# Shaping a nanobody against an Alteromonadaceae dehydrogenase

The binder, a nanobody, covers a helix and the neighboring strands and loops of a short-chain dehydrogenase/reductase (SDR) from Alteromonadaceae. This surface mixes hydrophobic side chains with acidic ones. All structures and outcomes here are computed predictions about the interface, not measurements.

Target sequence: MSADIRLDFSNKRALVIGSEKGIGAAVKHQLLNAGCDVVGTSRTTTDDPSVLPLDLSNAESVDAFIQCIEQDFTFDYLIHNAGIILPEPADMLSADAIKTVCDVNLVSPLKILSAVAGQMKSRKHGKIVGIASIASVVSKPNSVVYSSSKSGFVGALRSLAVELAEYGILVNSVSPGPTSTEMIERWVSDEKQKEIARTIPLKRLACVDDIANVVLFLCSDLNTYITAQNIIVDGGFTST

Starting nanobody: EVQLVESGGGLVQAGGSLRLSCVASGIEFSSYTGAWYRQPPGNERDWVATILGNYPYYADSVKGRFTVSRDNAKNTLYLQMNSLEPEDTATYYCWDFKHFIWGQGTLVTVSS

In silico complex, binder last:
């Protein structure tokens, strides 16, 4: 007879920003399988009635979404998984790319975090996980704006965690390393993927479930003391 | 108990217009969310339009022809359908994001 530790999310509701692709889809799928109700978002149209439209690059879309979630919903969990990258050389940054990347990766997320934090604070209940990137702690060429936005996002989550801790609310970021997503499988050759894998101590790219497993743990009742942390999930990539 | 009732469907000739209504009763209806879906005969349910607060979203197939709106004082969500085409023939459903419930549907038939 064993005492199994299982993640049970029955009678709970999660908001998953960017729920229809990649890591967000994996988180949504695992939460649903664990008995959680999930409200998702997508920039594109979908026939799933549990998915709200949201364009993080559009201030009116974000403001309308915030009005909706403040008035019509309460959430036990927020998982923020959306972001873009527009690579540019450091001496050739365009105003449009700076604005777009910062809006999508930082400014709009801050507005959503603030709205959800408000309701969690009033109920003294909730857990927040933001999907950042190892770009928050290491950098590579052509990523000044991306690294800035993801570092700022980690900083925002840490600050929020400190402020909300007295209400029993836990807030963390998860920073994935190189991760195999639908886009990577479609647009990056097998040879290039193997090359990237050789640079990772575990000798493979993460799959989306490697990341989603950590997200579910951080949201679960097993997490009683992890807050204000940036959890790197990278197969050892950044330790070498 | 929250109940959604659609009305305003019927038979209309191509190029015509209809206005659908969805009225909530039995509990306070959300003032901030609402959506319309449609199910063509023998097909899956397709998204038509969503309104969040005052910000509308539309499927590409209906942009410029359909307008979603709400009247919160009347607890009512509307779909104004102009320039109707035979392909718009379907049972139209409203959806409430707050309670995760469907209405019973109203049939729209567009004849050529």
């Amino acid at each position: 007879m064993s005492a199994d530790i299982r993640l049970d999310f029955s009678n709970k509701r999660a908001l998953v920003i960017g729920s229809e692709k990649g890591i967000g889809a994996a988180v949504k799928h695992q939460l649903l399988n664990a008995g959680c109700d999930v409200v998702g978002t997508s920039r594109t149209t979908t026939d799933d009635p549990s998915v709200l439209p949201l364009d993080l690059s559009n201030a009116e879309s974000v403001d309308a979404f915030i009005q909706c979630i403040e008035q019509d919903f309460t959430f036990d969990y927020l998982i923020h998984n959306a972001g873009i990258i527009l690579p540019e050389p450091a001496d050739m940054l365009s105003a449009d790319a700076i604005k777009t990347v910062c809006d999508v990766n930082l400014v709009s997320p801050l507005k959503i975090l603030s709205a959800v934090a408000g309701q969690m604070k009033s109920r003294k209940h909730g857990k927040i996980v933001g999907i950042a990137s190892i770009a928050s702690v290491v950098s590579k060429p052509n990523s000044v704006v991306y690294s800035s936005s993801k570092s700022g996002f980690v900083g925002a989550l840490r600050s929020l965690a400190v402020e909300l801790a007295e209400y029993g609310i836990l807030v963390n970021s998860v920073s994935p390393g190189p991760t195999s997503t639908e886009m990577i499988e479609r647009w990056v050759s097998d040879e290039k993927q193997k090359e990237i894998a050789r640079t990772i101590p575990l000798k493979r790219l993460a799959c989306v479930d490697d990341i989603a497993n950590v997200v579910l743990f951080l949201c679960s009742d097993l997490n009683t003391y992890i807050t204000a942390q940036n959890i790197i999930v990278d197969g050892g990539f950044t330790s070498t | 108990e929250v109940q959604l009732v659609e009305s305003g469907g019927g038979l209309v000739q191509a190029g015509g217009s209809l206005r659908l209504s969805c009225v909530a009763s039995g509990i306070e209806f959300s003032s901030y969310t609402g959506a319309w879906y449609r199910q063509p005969p023998g097909n899956e349910r397709d998204w038509v339009a969503t309104i969040l607060g005052n910000y509308p979203y539309y499927a590409d197939s209906v942009k410029g022809r359909f307008t979603v709106s709400r009247d919160n004082a009347k607890n009512t969500l509307y779909l104004q359908m102009n320039s109707l085409e035979p392909e718009d023939t379907a049972t139209y459903y409203c959806w409430d994001f707050k309670h995760f419930i469907w209405g019973q549907g109203t049939l729209v038939t567009v004849s050529s």

Residues are numbered sequentially along each chain, not by an antibody scheme. Each variant is built on and compared with the reference, the best design so far.

## 1. Y55V

Binder Y55, in CDR2, rests against target helix residues E60, S61 and A64. How would Y55V change engagement with the target?

Prediction: It leaves engagement about the same, and Y55 stays. Valine still meets target E60 and A64, which may be enough here.

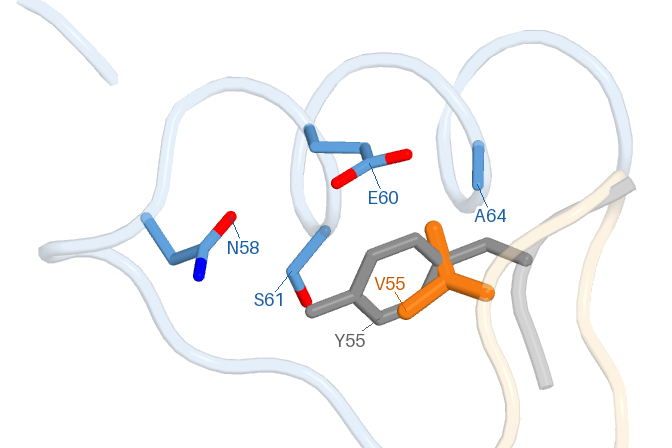
Y55V beside target N58, E60, S61 and A64, with the old side chain gray, the new one orange and target residues blue. Each close-up shows one of several predicted models, with close polar atoms joined by dashes; the discussion ignores those that don't recur across predictions.

## 2. G53S

Binder G53, in CDR2, only grazes target Q67. Is G53S an upgrade for binding?

Prediction: Yes, and it becomes the reference. Serine sits against target A64 and hydrogen-bonds to its backbone and to Q67, while binder Y32 gains contact with target C68. The added hydroxyl probably fastens the loop to the helix.

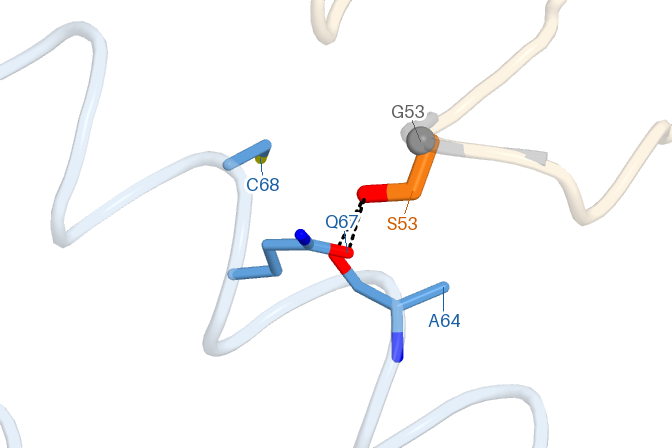
G53S beside target A64, Q67 and C68.

## 3. Y57V

Binder Y57, in CDR2, lies against target P53 and hydrogen-bonds to S61. How does Y57V stack up on binding?

Prediction: Roughly level, so Y57 stays. Valine keeps the P53 contact, but the S61 bond goes, as does the bond from binder S53 to target A64. Nonpolar contact with the proline may matter most.

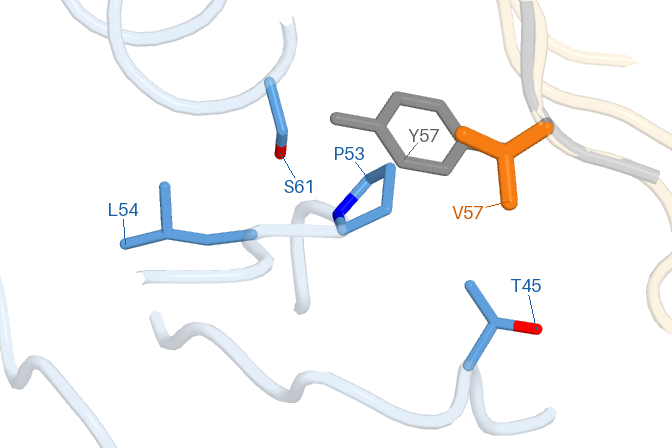
Y57V beside target T45, P53, L54 and S61.

## 4. Y55W

Binder Y55 now hydrogen-bonds to target N58 besides touching E60, S61 and A64. Does Y55W make a stronger binder or a weaker one?

Prediction: A weaker one. Tryptophan retains only target E60 and S61. Since valine is tolerated without a hydrogen bond, the larger ring's fit is the likelier problem.

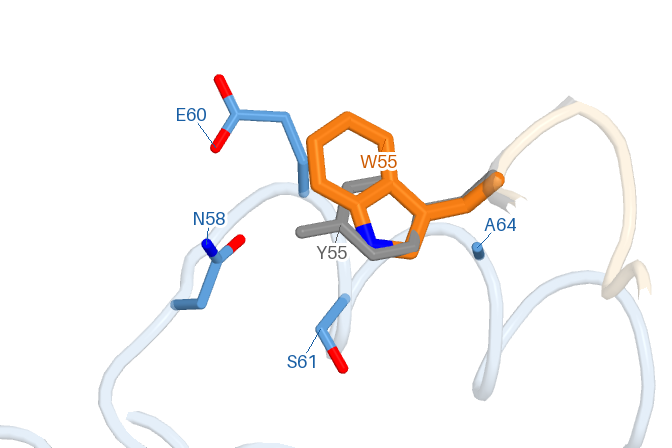
Y55W beside target N58, E60, S61 and A64.

## 5. Y32S/L52F/Y55W

Binder Y32, in CDR1, touches target Q67, C68 and Q71. Binder L52, in CDR2, nestles among target P53, A64, F65 and C68, and binder Y55 meets target N58, E60, S61 and A64. How would Y32S/L52F/Y55W change engagement?

Prediction: It weakens engagement greatly. The nanobody cannot be placed reliably, so no contacts explain the loss. Y55W is unfavorable alone, but the other swaps' shares cannot be separated here.

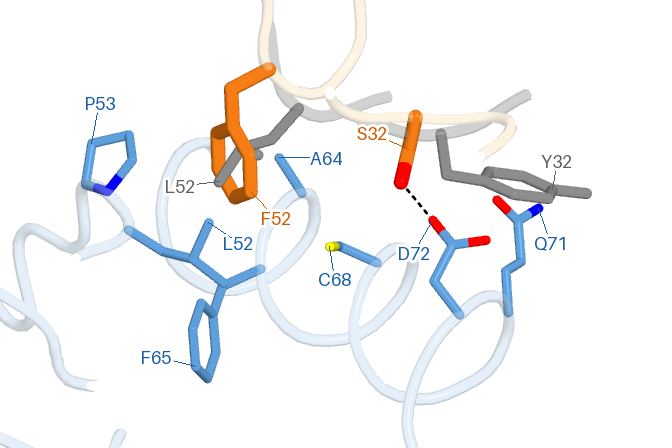
L52F and Y32S beside target L52, P53, A64, F65, C68, Q71 and D72.

## 6. F100R

Binder F100, in CDR3, only brushes target R13, V39, S50 and F73. Is F100R an upgrade for binding?

Prediction: Yes, and it joins G53S in the reference. Arginine forms a salt bridge with target strand residue D37, which apparently outweighs repulsion from nearby target R13.

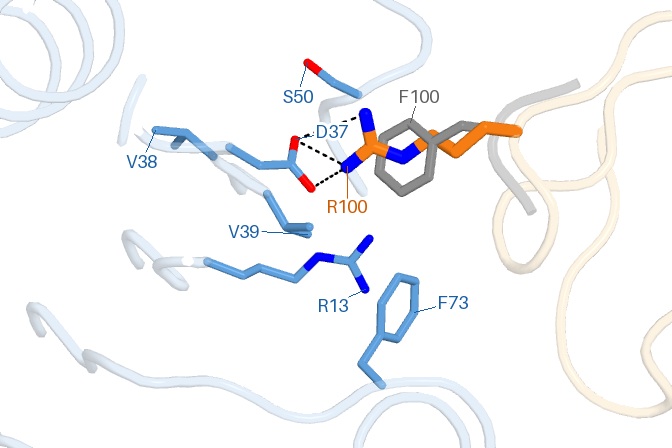
F100R beside target R13, D37, V38 and V39.

## 7. L52I

Binder L52 now contacts target P53, A64 and F65. Where does L52I stand against the reference on binding?

Prediction: Roughly level, so the reference holds. Isoleucine touches target L52, P53, A64 and C68. Binder T33 loses its hydrogen bond to target D72, and binder Y55 leaves target A64, so gains and losses may cancel.

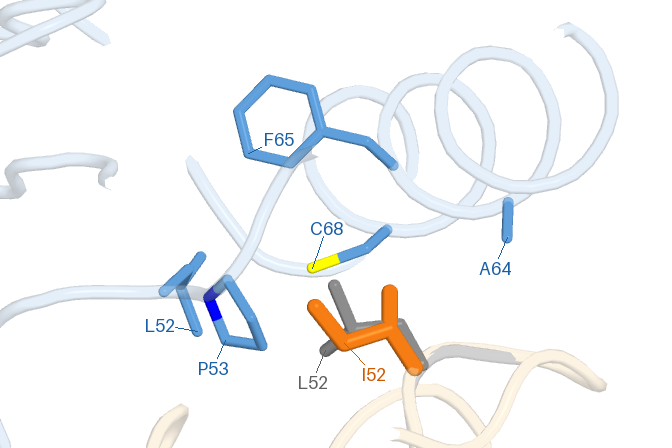
L52I beside target L52, P53, A64, F65 and C68.

## 8. L52Y

Binder L52 occupies the hydrophobic patch of target P53, A64 and F65. Is the L52Y variant a stronger binder or a weaker one?

Prediction: A much weaker one. Tyrosine adds target L52 and C68 and hydrogen-bonds to the P53 backbone, and binder S31 reaches target Q71. However, binder S30 loses its bond to target D72, and binder Y32 leaves target Q67 and C68. The ring may pry CDR1 out of position.

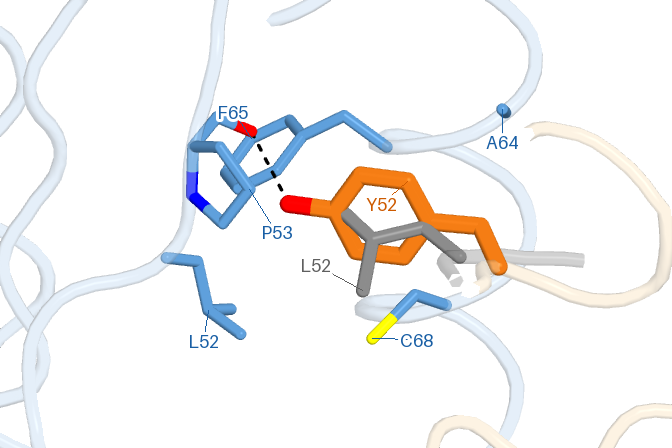
L52Y beside target L52, P53, A64, F65 and C68.

## 9. L52F

The same binder leucine faces target P53, A64 and F65. What would L52F do to engagement?

Prediction: It weakens engagement sharply. Phenylalanine adds target L52 and C68, but binder T33 and S53 lose their bonds to target D72 and A64 respectively, and binder Y55 leaves target S61. With both aromatics faring badly, bulk is a likelier cause than tyrosine's hydroxyl.

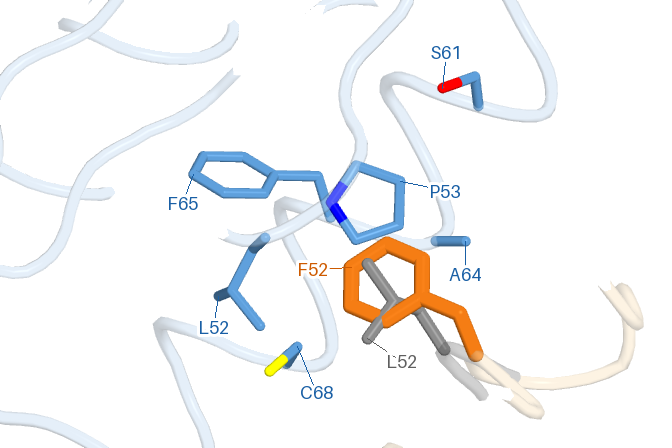
L52F beside target L52, P53, S61, A64, F65 and C68.

## 10. Y57E

Binder Y57 covers target P53 and hydrogen-bonds to S61. Is Y57E an upgrade for binding?

Prediction: No, it's a downgrade. Glutamate keeps only P53, and binder S53 loses its bond to target A64. Valine sheds the same bonds harmlessly, which suggests the cost lies in bringing negative charge to an already acidic surface.

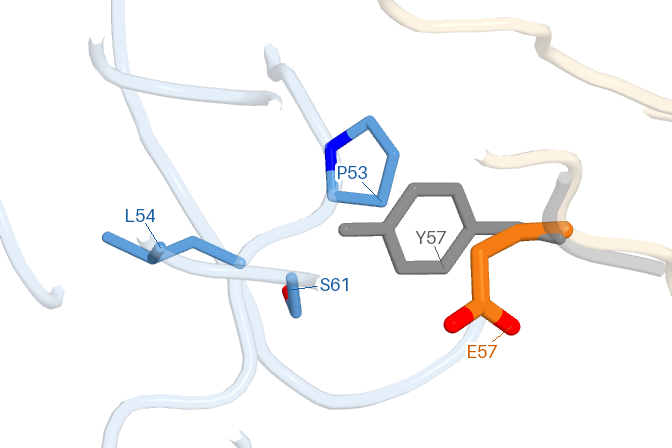
Y57E beside target P53, L54 and S61.

## 11. A59G

Binder A59, in CDR2, scarcely reaches target loop residue T45. How does A59G compare on binding?

Prediction: Roughly level, and A59 stays. Glycine makes similarly faint contact, so the methyl group probably contributes little.

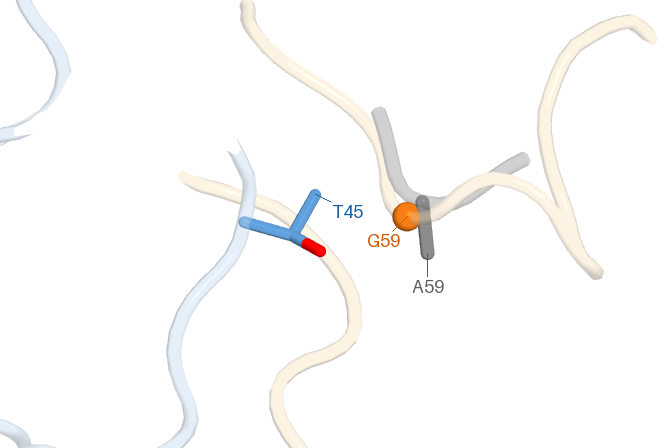
A59G beside target T45.

## 12. S31N/L52I/F97Y

Binder S31, in CDR1, has no consistent partner. Binder L52 touches target P53, A64 and F65, and binder F97, in CDR3, leans on target L52. Does S31N/L52I/F97Y make a stronger binder or a weaker one?

Prediction: A stronger one, and all three swaps enter the reference. The asparagine meets target Q67, the isoleucine touches target L52, P53, A64 and C68, and the tyrosine spans target P49 and L52. Binder S30 trades its bond to target D72 for a backbone bond to Q71, while binder Y32 leaves target Q67 and C68. L52I alone is neutral, so the gain probably involves the other swaps or the combination.

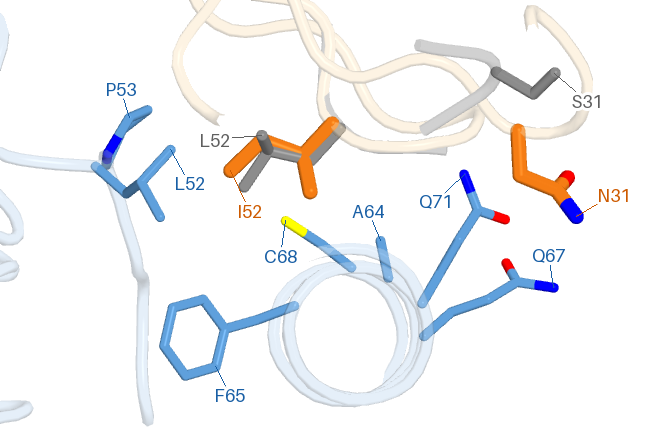
L52I and S31N beside target L52, P53, A64, Q67, C68 and Q71.

## 13. Y57W/Y97K/R100F

Binder Y57 contacts target P53 and S61, and binder Y97 covers target P49 and L52. Binder R100, near target R13, pairs with D37 and hydrogen-bonds to the V38 backbone. How would Y57W/Y97K/R100F change engagement?

Prediction: It weakens engagement greatly. Tryptophan touches target P53, L54 and D55, lysine lies along target V39, S50, L52 and F73, and phenylalanine finds no lasting partner. CDR1 contacts also rearrange. Losing the salt bridge and placing charge among hydrophobic residues may both hurt, though neither is isolated.

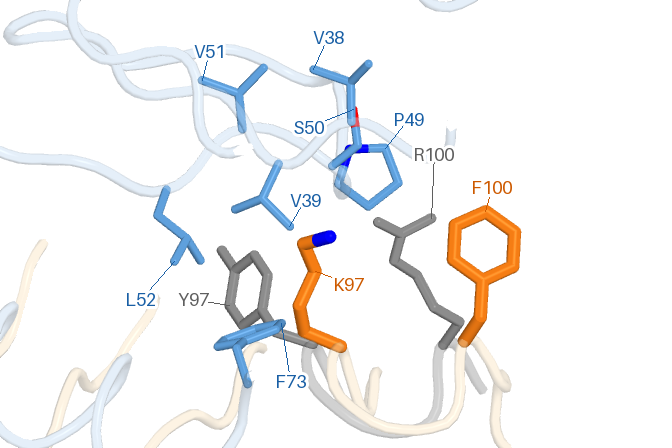
Y97K and R100F beside target V38, V39, P49, S50, L52 and F73.

## 14. Y97D

Binder Y97 rests on target P49 and L52. Is Y97D an upgrade for binding?

Prediction: No, it's a large downgrade. Aspartate holds no stable contact and the nanobody shifts, losing links from binder S30, N31 and R100 to target Q71, Q67 and V38 respectively. A short, charged side chain probably cannot replace a ring on this nonpolar patch.

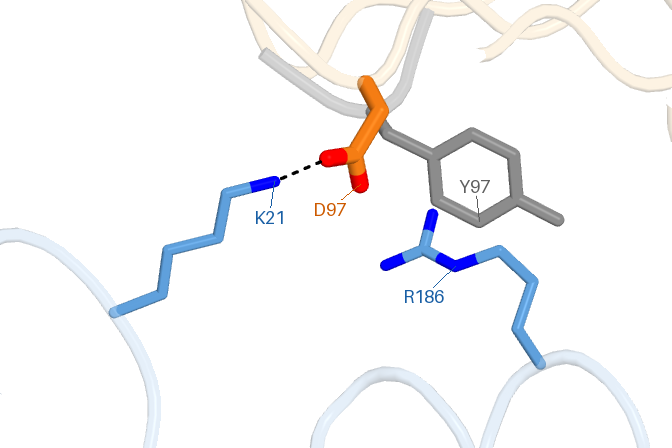
Y97D, with the old binder laid onto the new pose, beside target K21 and R186.

## 15. Y55E

Binder Y55 hydrogen-bonds to target N58 and touches E60 and S61. How does Y55E stack up on binding?

Prediction: Far behind the reference. Glutamate has no steady partner, and the nanobody adopts a different pose. Repulsion from target E60 is a plausible cause.

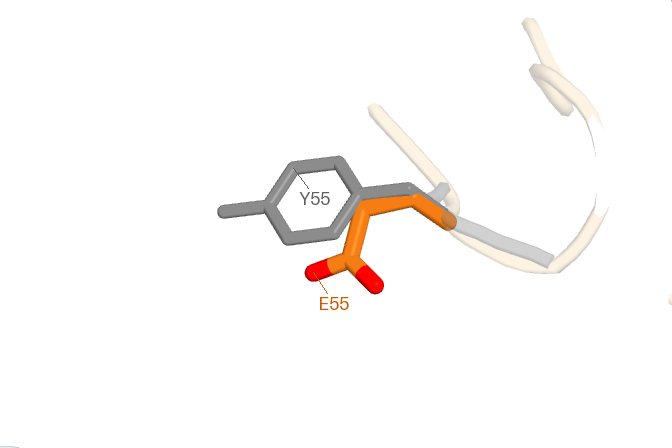
Y55E, with the old binder laid onto the new pose.

## What does this target want from a binder?

The best design is variant 12, carrying S31N/L52I/G53S/F97Y/F100R. It is predicted to bind far better than the start, with a confidently modelled interface.

Final sequence: EVQLVESGGGLVQAGGSLRLSCVASGIEFSNYTGAWYRQPPGNERDWVATIISNYPYYADSVKGRFTVSRDNAKNTLYLQMNSLEPEDTATYYCWDYKHRIWGQGTLVTVSS

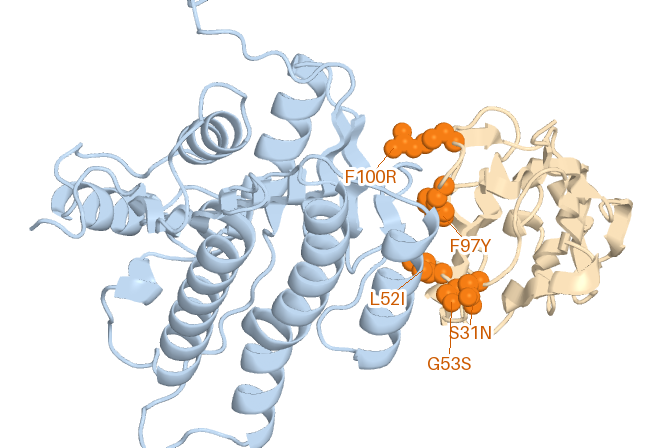
The final complex, with the target pale blue, the binder pale orange and side chains that differ from the start as orange spheres.

The predictions favor a hydrophobic center: leucine or isoleucine at binder position 52, a ring at 97, and tyrosine or valine at 57. Together these cover target P49, L52, P53 and A64. Binder Y37, W47, W95 and W102 contact the target loop from T45 to P49, though no swap tests them.

Around that center, the predictions favor matched polar partners: serine at binder 53 for target Q67, and arginine at binder 100 for target D37. Binder 55 accepts tyrosine or valine, while N31 and Y97 are supported as improvements only in combination with I52.

They disfavor aromatics at binder 52, even when these add contacts, as well as tryptophan at 55 and acidic side chains at 55, 57 or 97.